Side-chain chemistry of a minibinder against a Lysobacter FCD domain protein

A surface that mixes carboxylates, hydrophobic side chains and exposed backbone poses a difficult chemical problem. A binder has to cover the nonpolar parts while supplying partners for the polar groups that it takes away from water. This site on an FCD domain protein from Lysobacter is such a surface, and the binder is a helical protein of 87 residues.

Target sequence: MALDLIQAPHEREIHASRRLFAIDERFHSQLFARAQPRGAYPLLHKLRDYYADTTLLLGELPRLLEELTRIATQFTEPSQVREFARFIEQAIADGDNLYATAD

Starting binder sequence: DDSPLTEKEQKELLKYMNLKFENKLKVLEAIYKNTGQENFLKRYEELKRRHEEFKRKLGKGDGKGWKEFFKKNPKKARKLLRLARRQ

Here is the predicted structure of the unmutated complex.
């Protein structure tokens, strides 16, 4: 079970995607324990509902990455956060959106 | 809103839930085929098992297993129905 982020240029191209980042339940909990207060992390909080699909548009991704980087220092083992950051960076470089799909 | 789902609303929600399983299975299968990465096959197989369990509950007594779940979880059922209507 995971909230999956799929990189694609448009929603209709999700099935042609080669890149997915899985946010499992434990990592999701860790993110939102640290992304406080909510108002300081508006883009991260688009992912707050583990059961809801959402879209993060290309123009939103630099702020999402900045928000993620701010909380990365709070992780004892930041490997998943760094993988998430690299995933976002590649989506920016490719000029794509991220489509979050919940189970 | 805590009101129980009507029978029509339950049917609408169950249809949405099934489509969601089908769509995500297609995505996971496609990403596995595009990448060859075994972790996506494992994810696909896990979701496929959950989808078969969902369908098994539908086939028993016209979804009576799901009717009891929605009755006991009215807030969650209403939230899921709102998501379904956005599609």
């Amino acid at each position: 079970m995971a909230l999956d982020l799929i990189q694609a240029p448009h929603e209709r191209e999700i099935h042609a995607s080669r890149r997915l980042f899985a946010i499992d339940e434990r990592f999701h909990s860790q993110l939102f324990a640290r992304a406080q207060p909510r108002g300081a992390y508006p883009l991260l909080h688009k992912l707050r509902d583990y059961y809801a699909d959402t879209t993060l548009l290309l123009g939103e991704l630099p702020r999402l990455l900045e928000e993620l980087t701010r909380i990365a220092t709070q992780f004892t083992e930041p490997s998943q956060v760094r993988e998430f950051a690299r995933f976002i960076e590649q989506a920016i470089a490719d000029g794509d959106n991220l489509y979050a799909t919940a189970d | 809103d805590d009101s129980p789902l009507t029978e029509k609303e339950q049917k609408e929600l169950l249809k949405y839930m099934n489509l969601k399983f089908e769509n995500k299975l297609k995505v996971l299968e496609a990403i596995y085929k595009n990448t060859g990465q075994e972790n996506f096959l494992k994810r696909y197989e896990e979701l496929k098992r959950r989808h078969e369990e969902f369908k098994r509950k539908l086939g028993k007594g016209d979804g009576k297993g799901w009717k009891e779940f929605f009755k006991k979880n009215p807030k969650k059922a209403r939230k899921l129905l709102r998501l379904a209507r956005r599609q």

All structures here are predicted, and every change in binding is a computational model's judgment of those structures rather than a measurement.

In the starting complex, binder helix 1 pairs Lys20 with target Asp53 and Lys24 with target Asp4 and Asp103, while its Val27 and Ile31 meet hydrophobic side chains. Helix 2 brings Phe40, Arg43 and Arg50 to the interface, and helix 4 lies by the target loop that holds Asp49 and Ala52. Each design below mutates the binder, starting from the best design so far, and is compared with it.

1. Val27Leu is predicted to bind far more tightly. Valine in helix 1 rests against target Ile6 and Ile14, whereas leucine, longer by one carbon, meets Ile14 and His15. Its neighbours adjust: binder Ile31 trades target Leu20 for Ile14, and binder Lys24 settles against target Thr101 and Ala102 while giving up a hydrogen bond to the Ala2 backbone. Leucine probably seats the whole helix better, and it is carried forward.

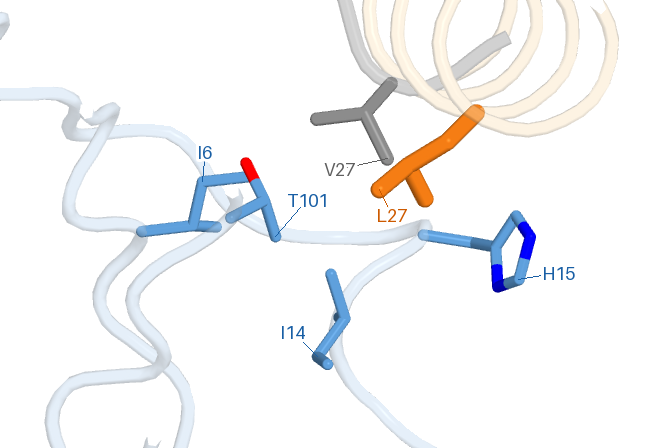
Val27Leu beside target Ile6, Ile14, His15 and Thr101, with the old side chain gray, the new one orange and the target's residues blue. In every panel, a dashed line is a polar contact in that particular model; the text follows the consensus of the predictions, so the two can differ.

2. Arg43His is far inferior by the score. Arginine reaches from helix 2 to form salt bridges with target Asp4 and Asp103, and it also lies against Leu20. With histidine, no reliable complex is predicted. A shorter, mostly neutral side chain presumably cannot serve both carboxylates, and Arg43 stays.

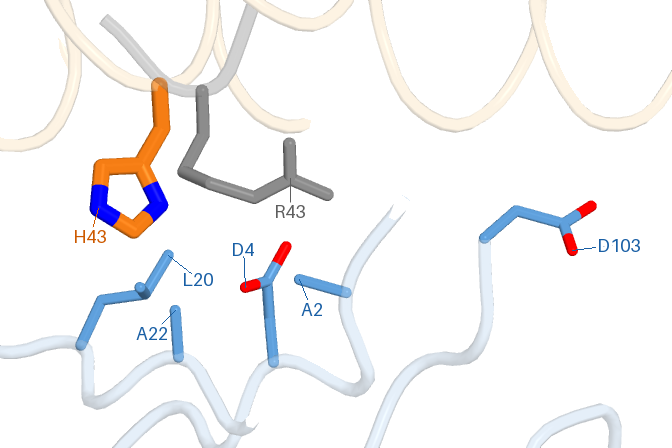
Arg43His with target Asp4, Leu20 and Asp103.

3. Arg43Leu + Leu80His is predicted to bind much more weakly, and its placement on the target is uncertain. Leucine at 43 offers a nonpolar surface to target Leu20 but no charge for the two aspartates. In helix 4, histidine replaces a leucine that touches target Tyr51. Given design 2, losing the arginine could be explanation enough, but the two effects are not separated.

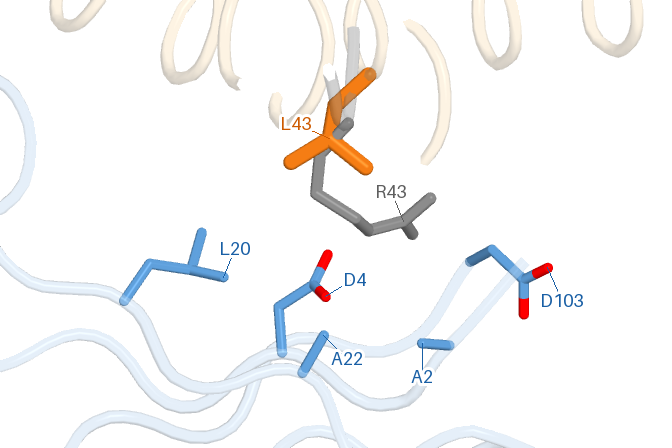
Arg43Leu near target Asp4, Leu20 and Asp103.

4. Asn34Lys + Leu83Arg leaves predicted binding about the same. Binder position 34 exchanges a hydrogen bond to the target His15 backbone for contact with Ala16. Position 83 keeps target Tyr51, leaves Ala52 and gains a salt bridge to Asp49, but binder Lys79 loses its own bridge to that aspartate. One ion pair seems simply to replace another, and neither mutation is kept.

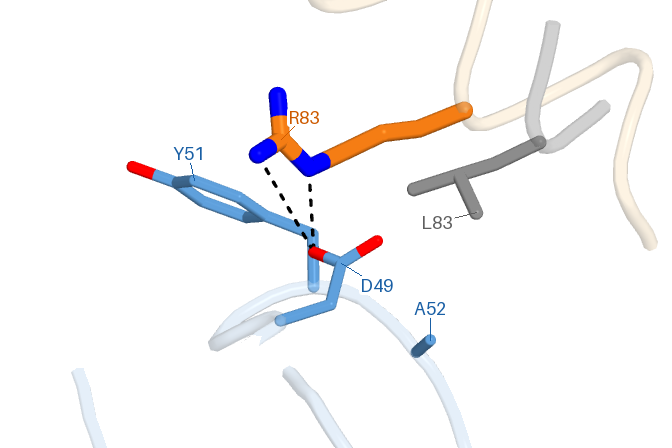
Leu83Arg beside target Asp49, Tyr51 and Ala52.

5. By the score, Lys24Gln + Ala30Ile is greatly inferior. Binder Lys24 pairs with target Asp4 and Asp103 and donates a hydrogen bond to the Thr101 backbone, while binder Ala30 only grazes target His15. The variant has no dependable docked structure. Neutral glutamine cannot form salt bridges, a likely cause, although the extra bulk at 30 may also contribute.

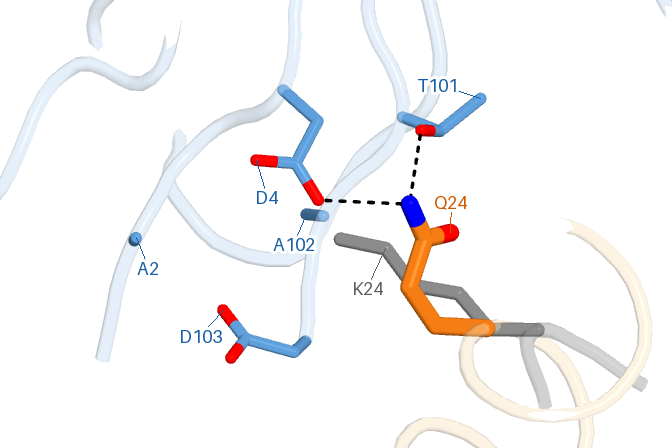
Lys24Gln among target Asp4, Thr101, Ala102 and Asp103.

6. Leu80Phe is roughly level with the best design so far by the score. Leucine and phenylalanine both lie against target Tyr51, and the aromatic ring finds no additional partner. This helix 4 position appears to accept either hydrophobic shape, and leucine is retained.

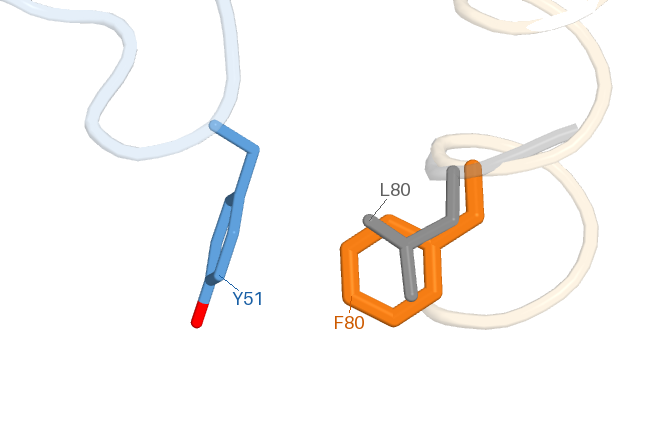
Leu80Phe next to target Tyr51.

7. With Arg43Glu + Arg50Val, the binder is predicted to bind far more weakly. Helix 2 loses both the arginine that bridges target Asp4 and Asp103 and the one that touches target Met1, and no bound arrangement is predicted with confidence. Glutamate would bring a negative charge toward two others, so repulsion plausibly adds to the loss of the salt bridges.

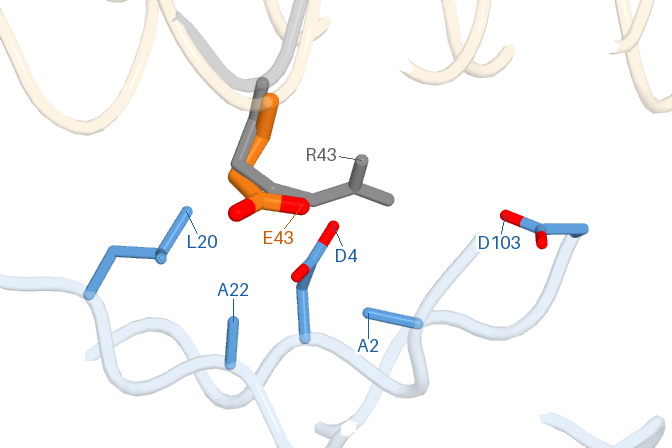
Arg43Glu with target Asp4, Leu20 and Asp103.

8. Lys20Tyr + Lys24His + Phe40Trp is far inferior by the score and cannot be placed reliably. The two binder lysines account for salt bridges to target Asp53, Asp4 and Asp103. Binder Phe40 nestles against target Ile6 and the stretch from Ser17 to Leu20, where tryptophan may be too large. Lost charge and crowding are both reasonable suspects.

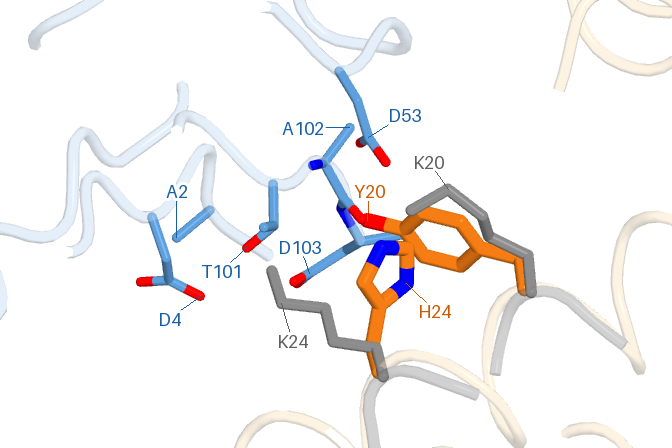
Lys24His and Lys20Tyr laid onto the earlier design's pose, with target Asp4, Asp53, Ala102 and Asp103.

9. Much weaker binding is predicted for Ile31Ser + Phe40Asn + Arg43Ala. Binder Ile31 covers target Ile6, Ile14 and His15, and together with binder Phe40 it forms a broad nonpolar contact. Smaller polar residues would leave much of that surface uncovered, while alanine removes the salt bridges at 43. No trustworthy complex emerges, and the loss cannot be divided among the three.

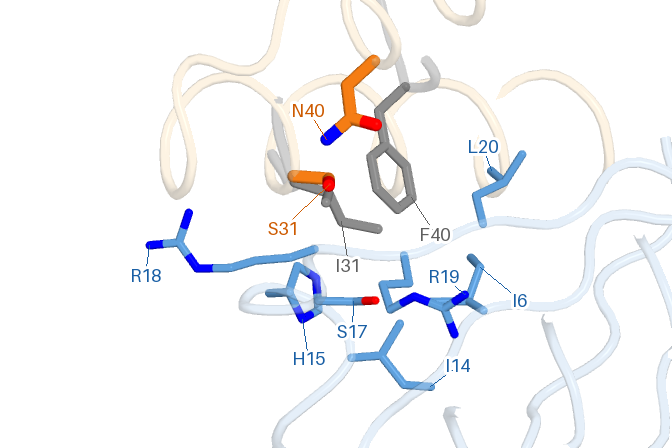
Phe40Asn and Ile31Ser laid onto the earlier design's pose, with target Ile6, Ile14, His15, Arg18 and Leu20.

10. Leu27Phe is predicted to bind far more weakly. Leucine fits against target Ile14 and His15, but with phenylalanine the binder's position becomes uncertain. Valine, leucine and phenylalanine are all hydrophobic, so their order probably reflects size and shape: valine is too short, and the rigid ring is too bulky. Leu27 stays.

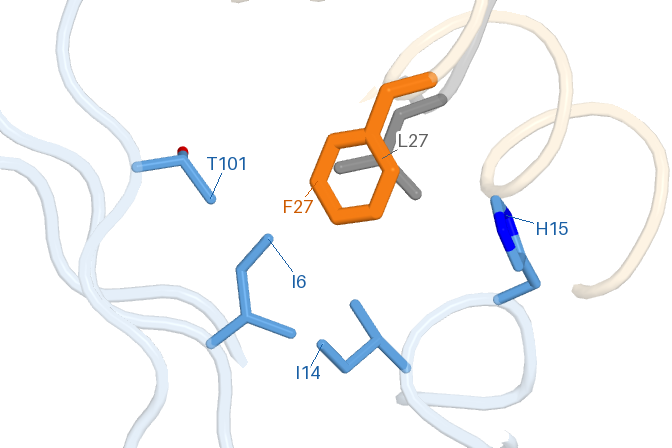
Leu27Phe beside target Ile6, Ile14, His15 and Thr101.

11. Leu28Val is inferior by the score, and by a wide margin. This helix 1 leucine makes only glancing contact with target Leu20, and the variant yields no reliable structure of the complex, so the contacts do not explain the result. One possibility is that valine, which is branched next to the backbone and less suited to helices, disturbs the binder's own fold.

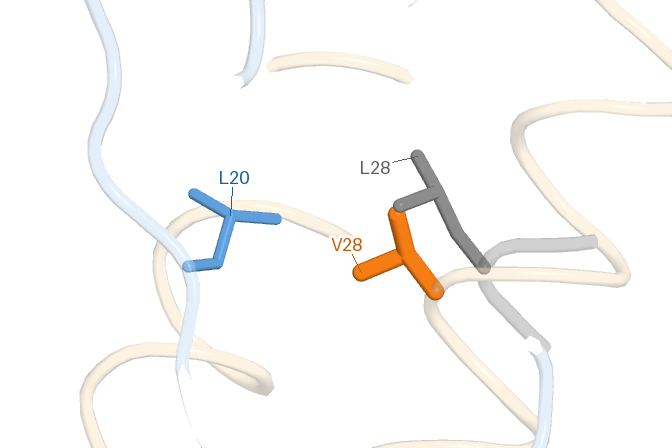
Leu28Val near target Leu20.

12. For Lys20Ile + Gln37Tyr + Asn39Lys, the prediction is much weaker binding, with no well-defined complex. Isoleucine can make neither the salt bridge from binder Lys20 to target Asp53 nor its hydrogen bond to the Ala102 backbone. The other mutations alter a loop residue that touches target Arg18 and a helix 2 residue at the edge of target Leu20. Losing the lysine is a plausible cause, though it is not isolated.

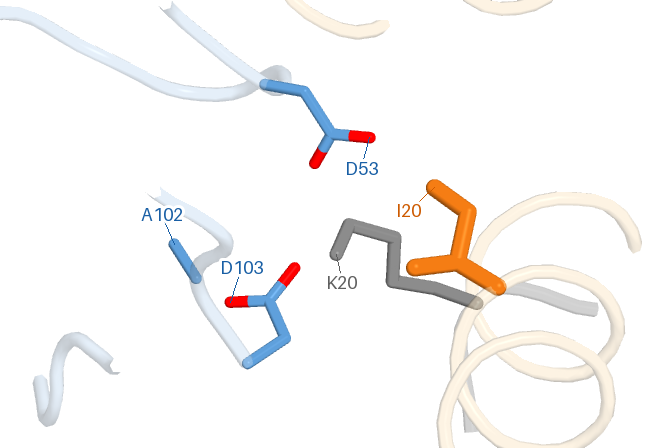
Lys20Ile with target Asp53, Ala102 and Asp103.

13. Ala30Ser + Gln37Ala is superior by the score. Where alanine at 30 scarcely reaches target His15, the serine hydroxyl forms a hydrogen bond with it, adding a polar partner with little extra bulk. Alanine at 37 still touches target Arg18, as glutamine does. Binder Ile31 and Thr35 also gain contact with target Ser17, including a hydrogen bond from Thr35 to its backbone. Both mutations pass into the best design so far.

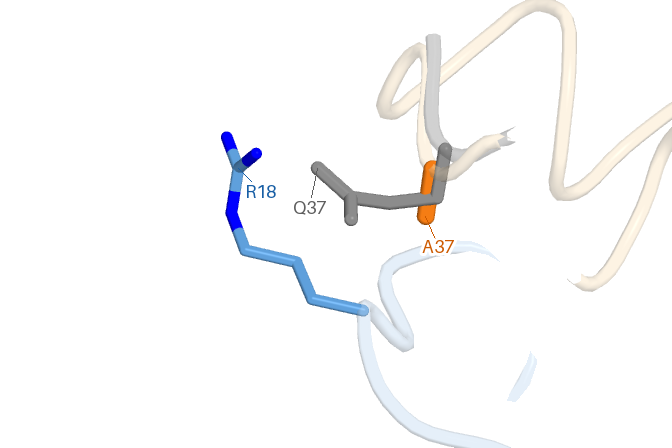
Gln37Ala next to target Arg18.

14. Ala37Gln makes little difference to predicted binding. Either residue contacts target Arg18, and although binder Thr35 loses its interactions with target Ser17 and a backbone hydrogen bond to Arg18, there is no evident cost. Because this design keeps Ser30 while undoing its companion mutation, it points to Ala30Ser as the source of the gain in design 13. That design, with Ala37, remains the best so far.

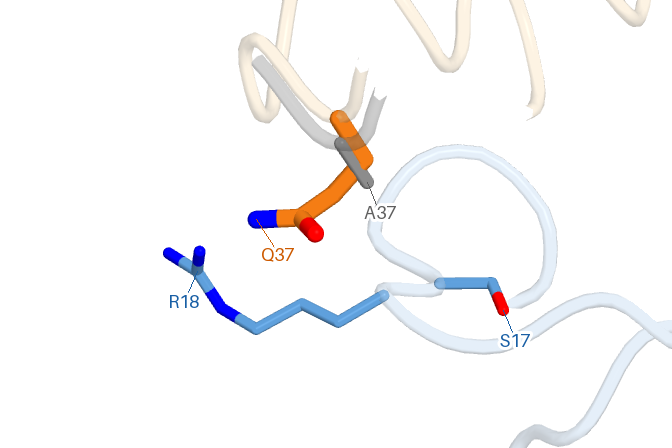
Ala37Gln beside target Ser17 and Arg18.

15. Arg50Gln is predicted to bind much more weakly. Arginine in helix 2 lies against target Met1, and glutamine instead makes a hydrogen bond to that residue's backbone. Binder Ile31 loses target Ile6 and binder Leu47 loses target Asp103, although binder Lys20 and Lys24 gain contact with Asp103. The new hydrogen bond apparently does not repay the altered packing or the removal of a positive charge near the target's acidic patch.

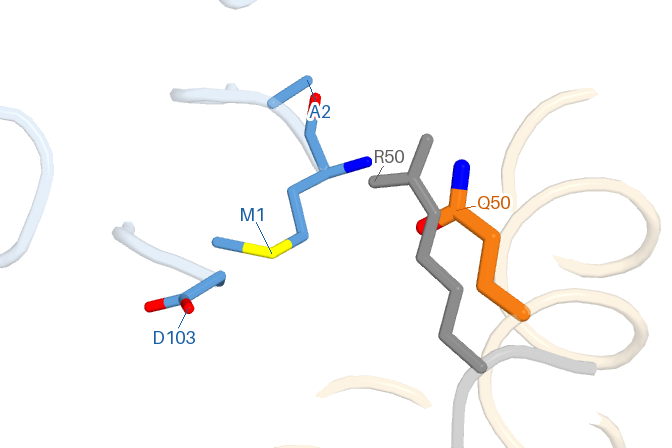
Arg50Gln with target Met1, Ala2 and Asp103.

16. The score rates Lys24Arg + Phe40Trp + Leu83Met far inferior, and its binding geometry is unresolved. Arginine preserves the charge at 24, but its broad guanidinium group may not fit where lysine meets two target aspartates and the Thr101 backbone. Tryptophan again enlarges position 40, and methionine replaces a leucine lying against target Tyr51 and Ala52. Any of the three could contribute.

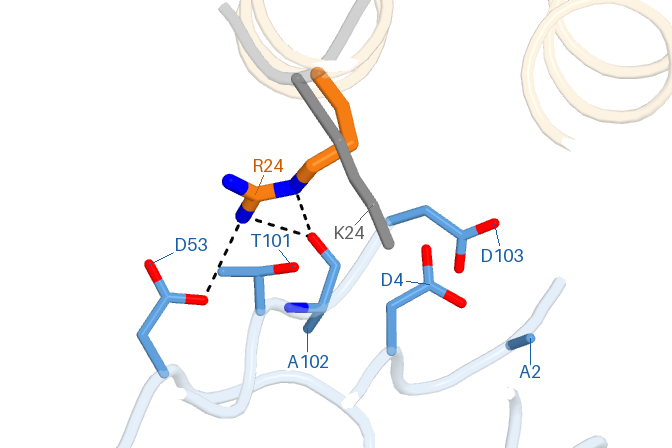
Lys24Arg among target Asp4, Thr101, Ala102 and Asp103.

17. Lys20Asn + Ile31Arg + Arg43Tyr is expected to bind far more weakly. The mutations at 20 and 43 remove charged partners of target Asp53, Asp4 and Asp103. The new arginine at 31 would sit by target Ile6 and Ile14, where burying a charge should be costly. With no credible complex to inspect, these explanations remain inferences from the old contacts.

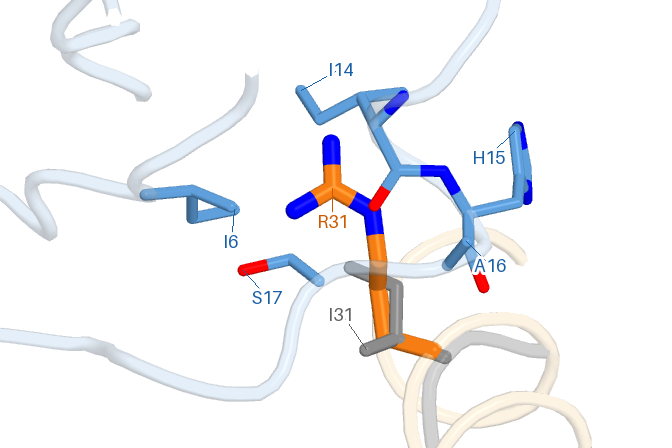
Ile31Arg laid onto the earlier design's pose, with target Ile6, Ile14, His15 and Ser17.

18. Ala37Gln + Asn39Val + Leu83Val is predicted to bind more tightly. Valine at 39 makes a nonpolar contact with target Leu20, which asparagine hardly reaches. At 83, leucine's packing against target Tyr51 and Ala52 gives way to a light brush with Asp49 and Tyr51. Position 37 stays against target Arg18, and binder Thr35 loses some contact with target Ser17 and Arg18. Since Ala37Gln alone changes little, the gain probably comes from the valines. Covering Leu20 is the more obvious explanation, but neither valine is tested alone. All three mutations are kept.

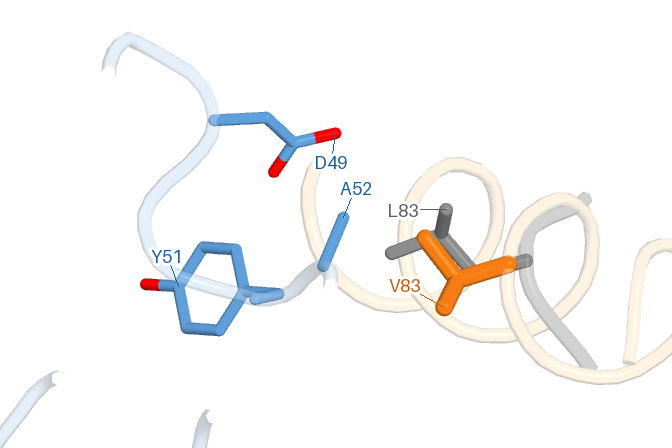
Leu83Val beside target Asp49, Tyr51 and Ala52.

Design 18 is the best overall and is far superior to the start by the score, with a confidently predicted interface. Its net change is Val27Leu + Ala30Ser + Asn39Val + Leu83Val, since position 37 is back to glutamine.

Final binder sequence: DDSPLTEKEQKELLKYMNLKFENKLKLLESIYKNTGQEVFLKRYEELKRRHEEFKRKLGKGDGKGWKEFFKKNPKKARKLLRVARRQ

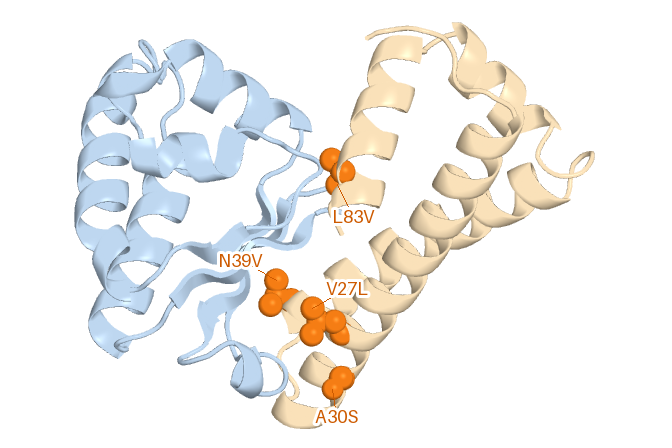
The whole final complex, with the target pale blue, the binder pale orange and the side chains that differ from the start as orange spheres.

The predictions favor a binder that meets this target's aspartates with well-placed positive charges. In the final complex, binder Lys24 and Arg43 each pair with target Asp4 and Asp103, binder Arg50 joins them at Asp103, and binder Lys20 pairs with target Asp53. Single mutations support the two arginines, while the case for the lysines rests on their contacts and on combined mutations.

Beside these charges, the predictions favor closely fitted hydrophobic side chains: binder Leu27 and Ile31 against target Ile14 and His15, binder Phe40 across target Ile6 and Leu20, and probably valine at 39 on Leu20. A small hydroxyl side chain at binder position 30 suits target His15, and leucine at 28 is worth preserving despite its slight contact. Binder positions 34, 37, 80 and 83 appear more tolerant.

The changes to avoid, as far as the predictions go, are removing or reversing the charges that face the aspartates, putting valine or an aromatic ring at 27, and putting valine at 28. Polar or charged residues at 31, and asparagine or tryptophan at 40, are also suspect, because every combination containing them is predicted to bind far more weakly.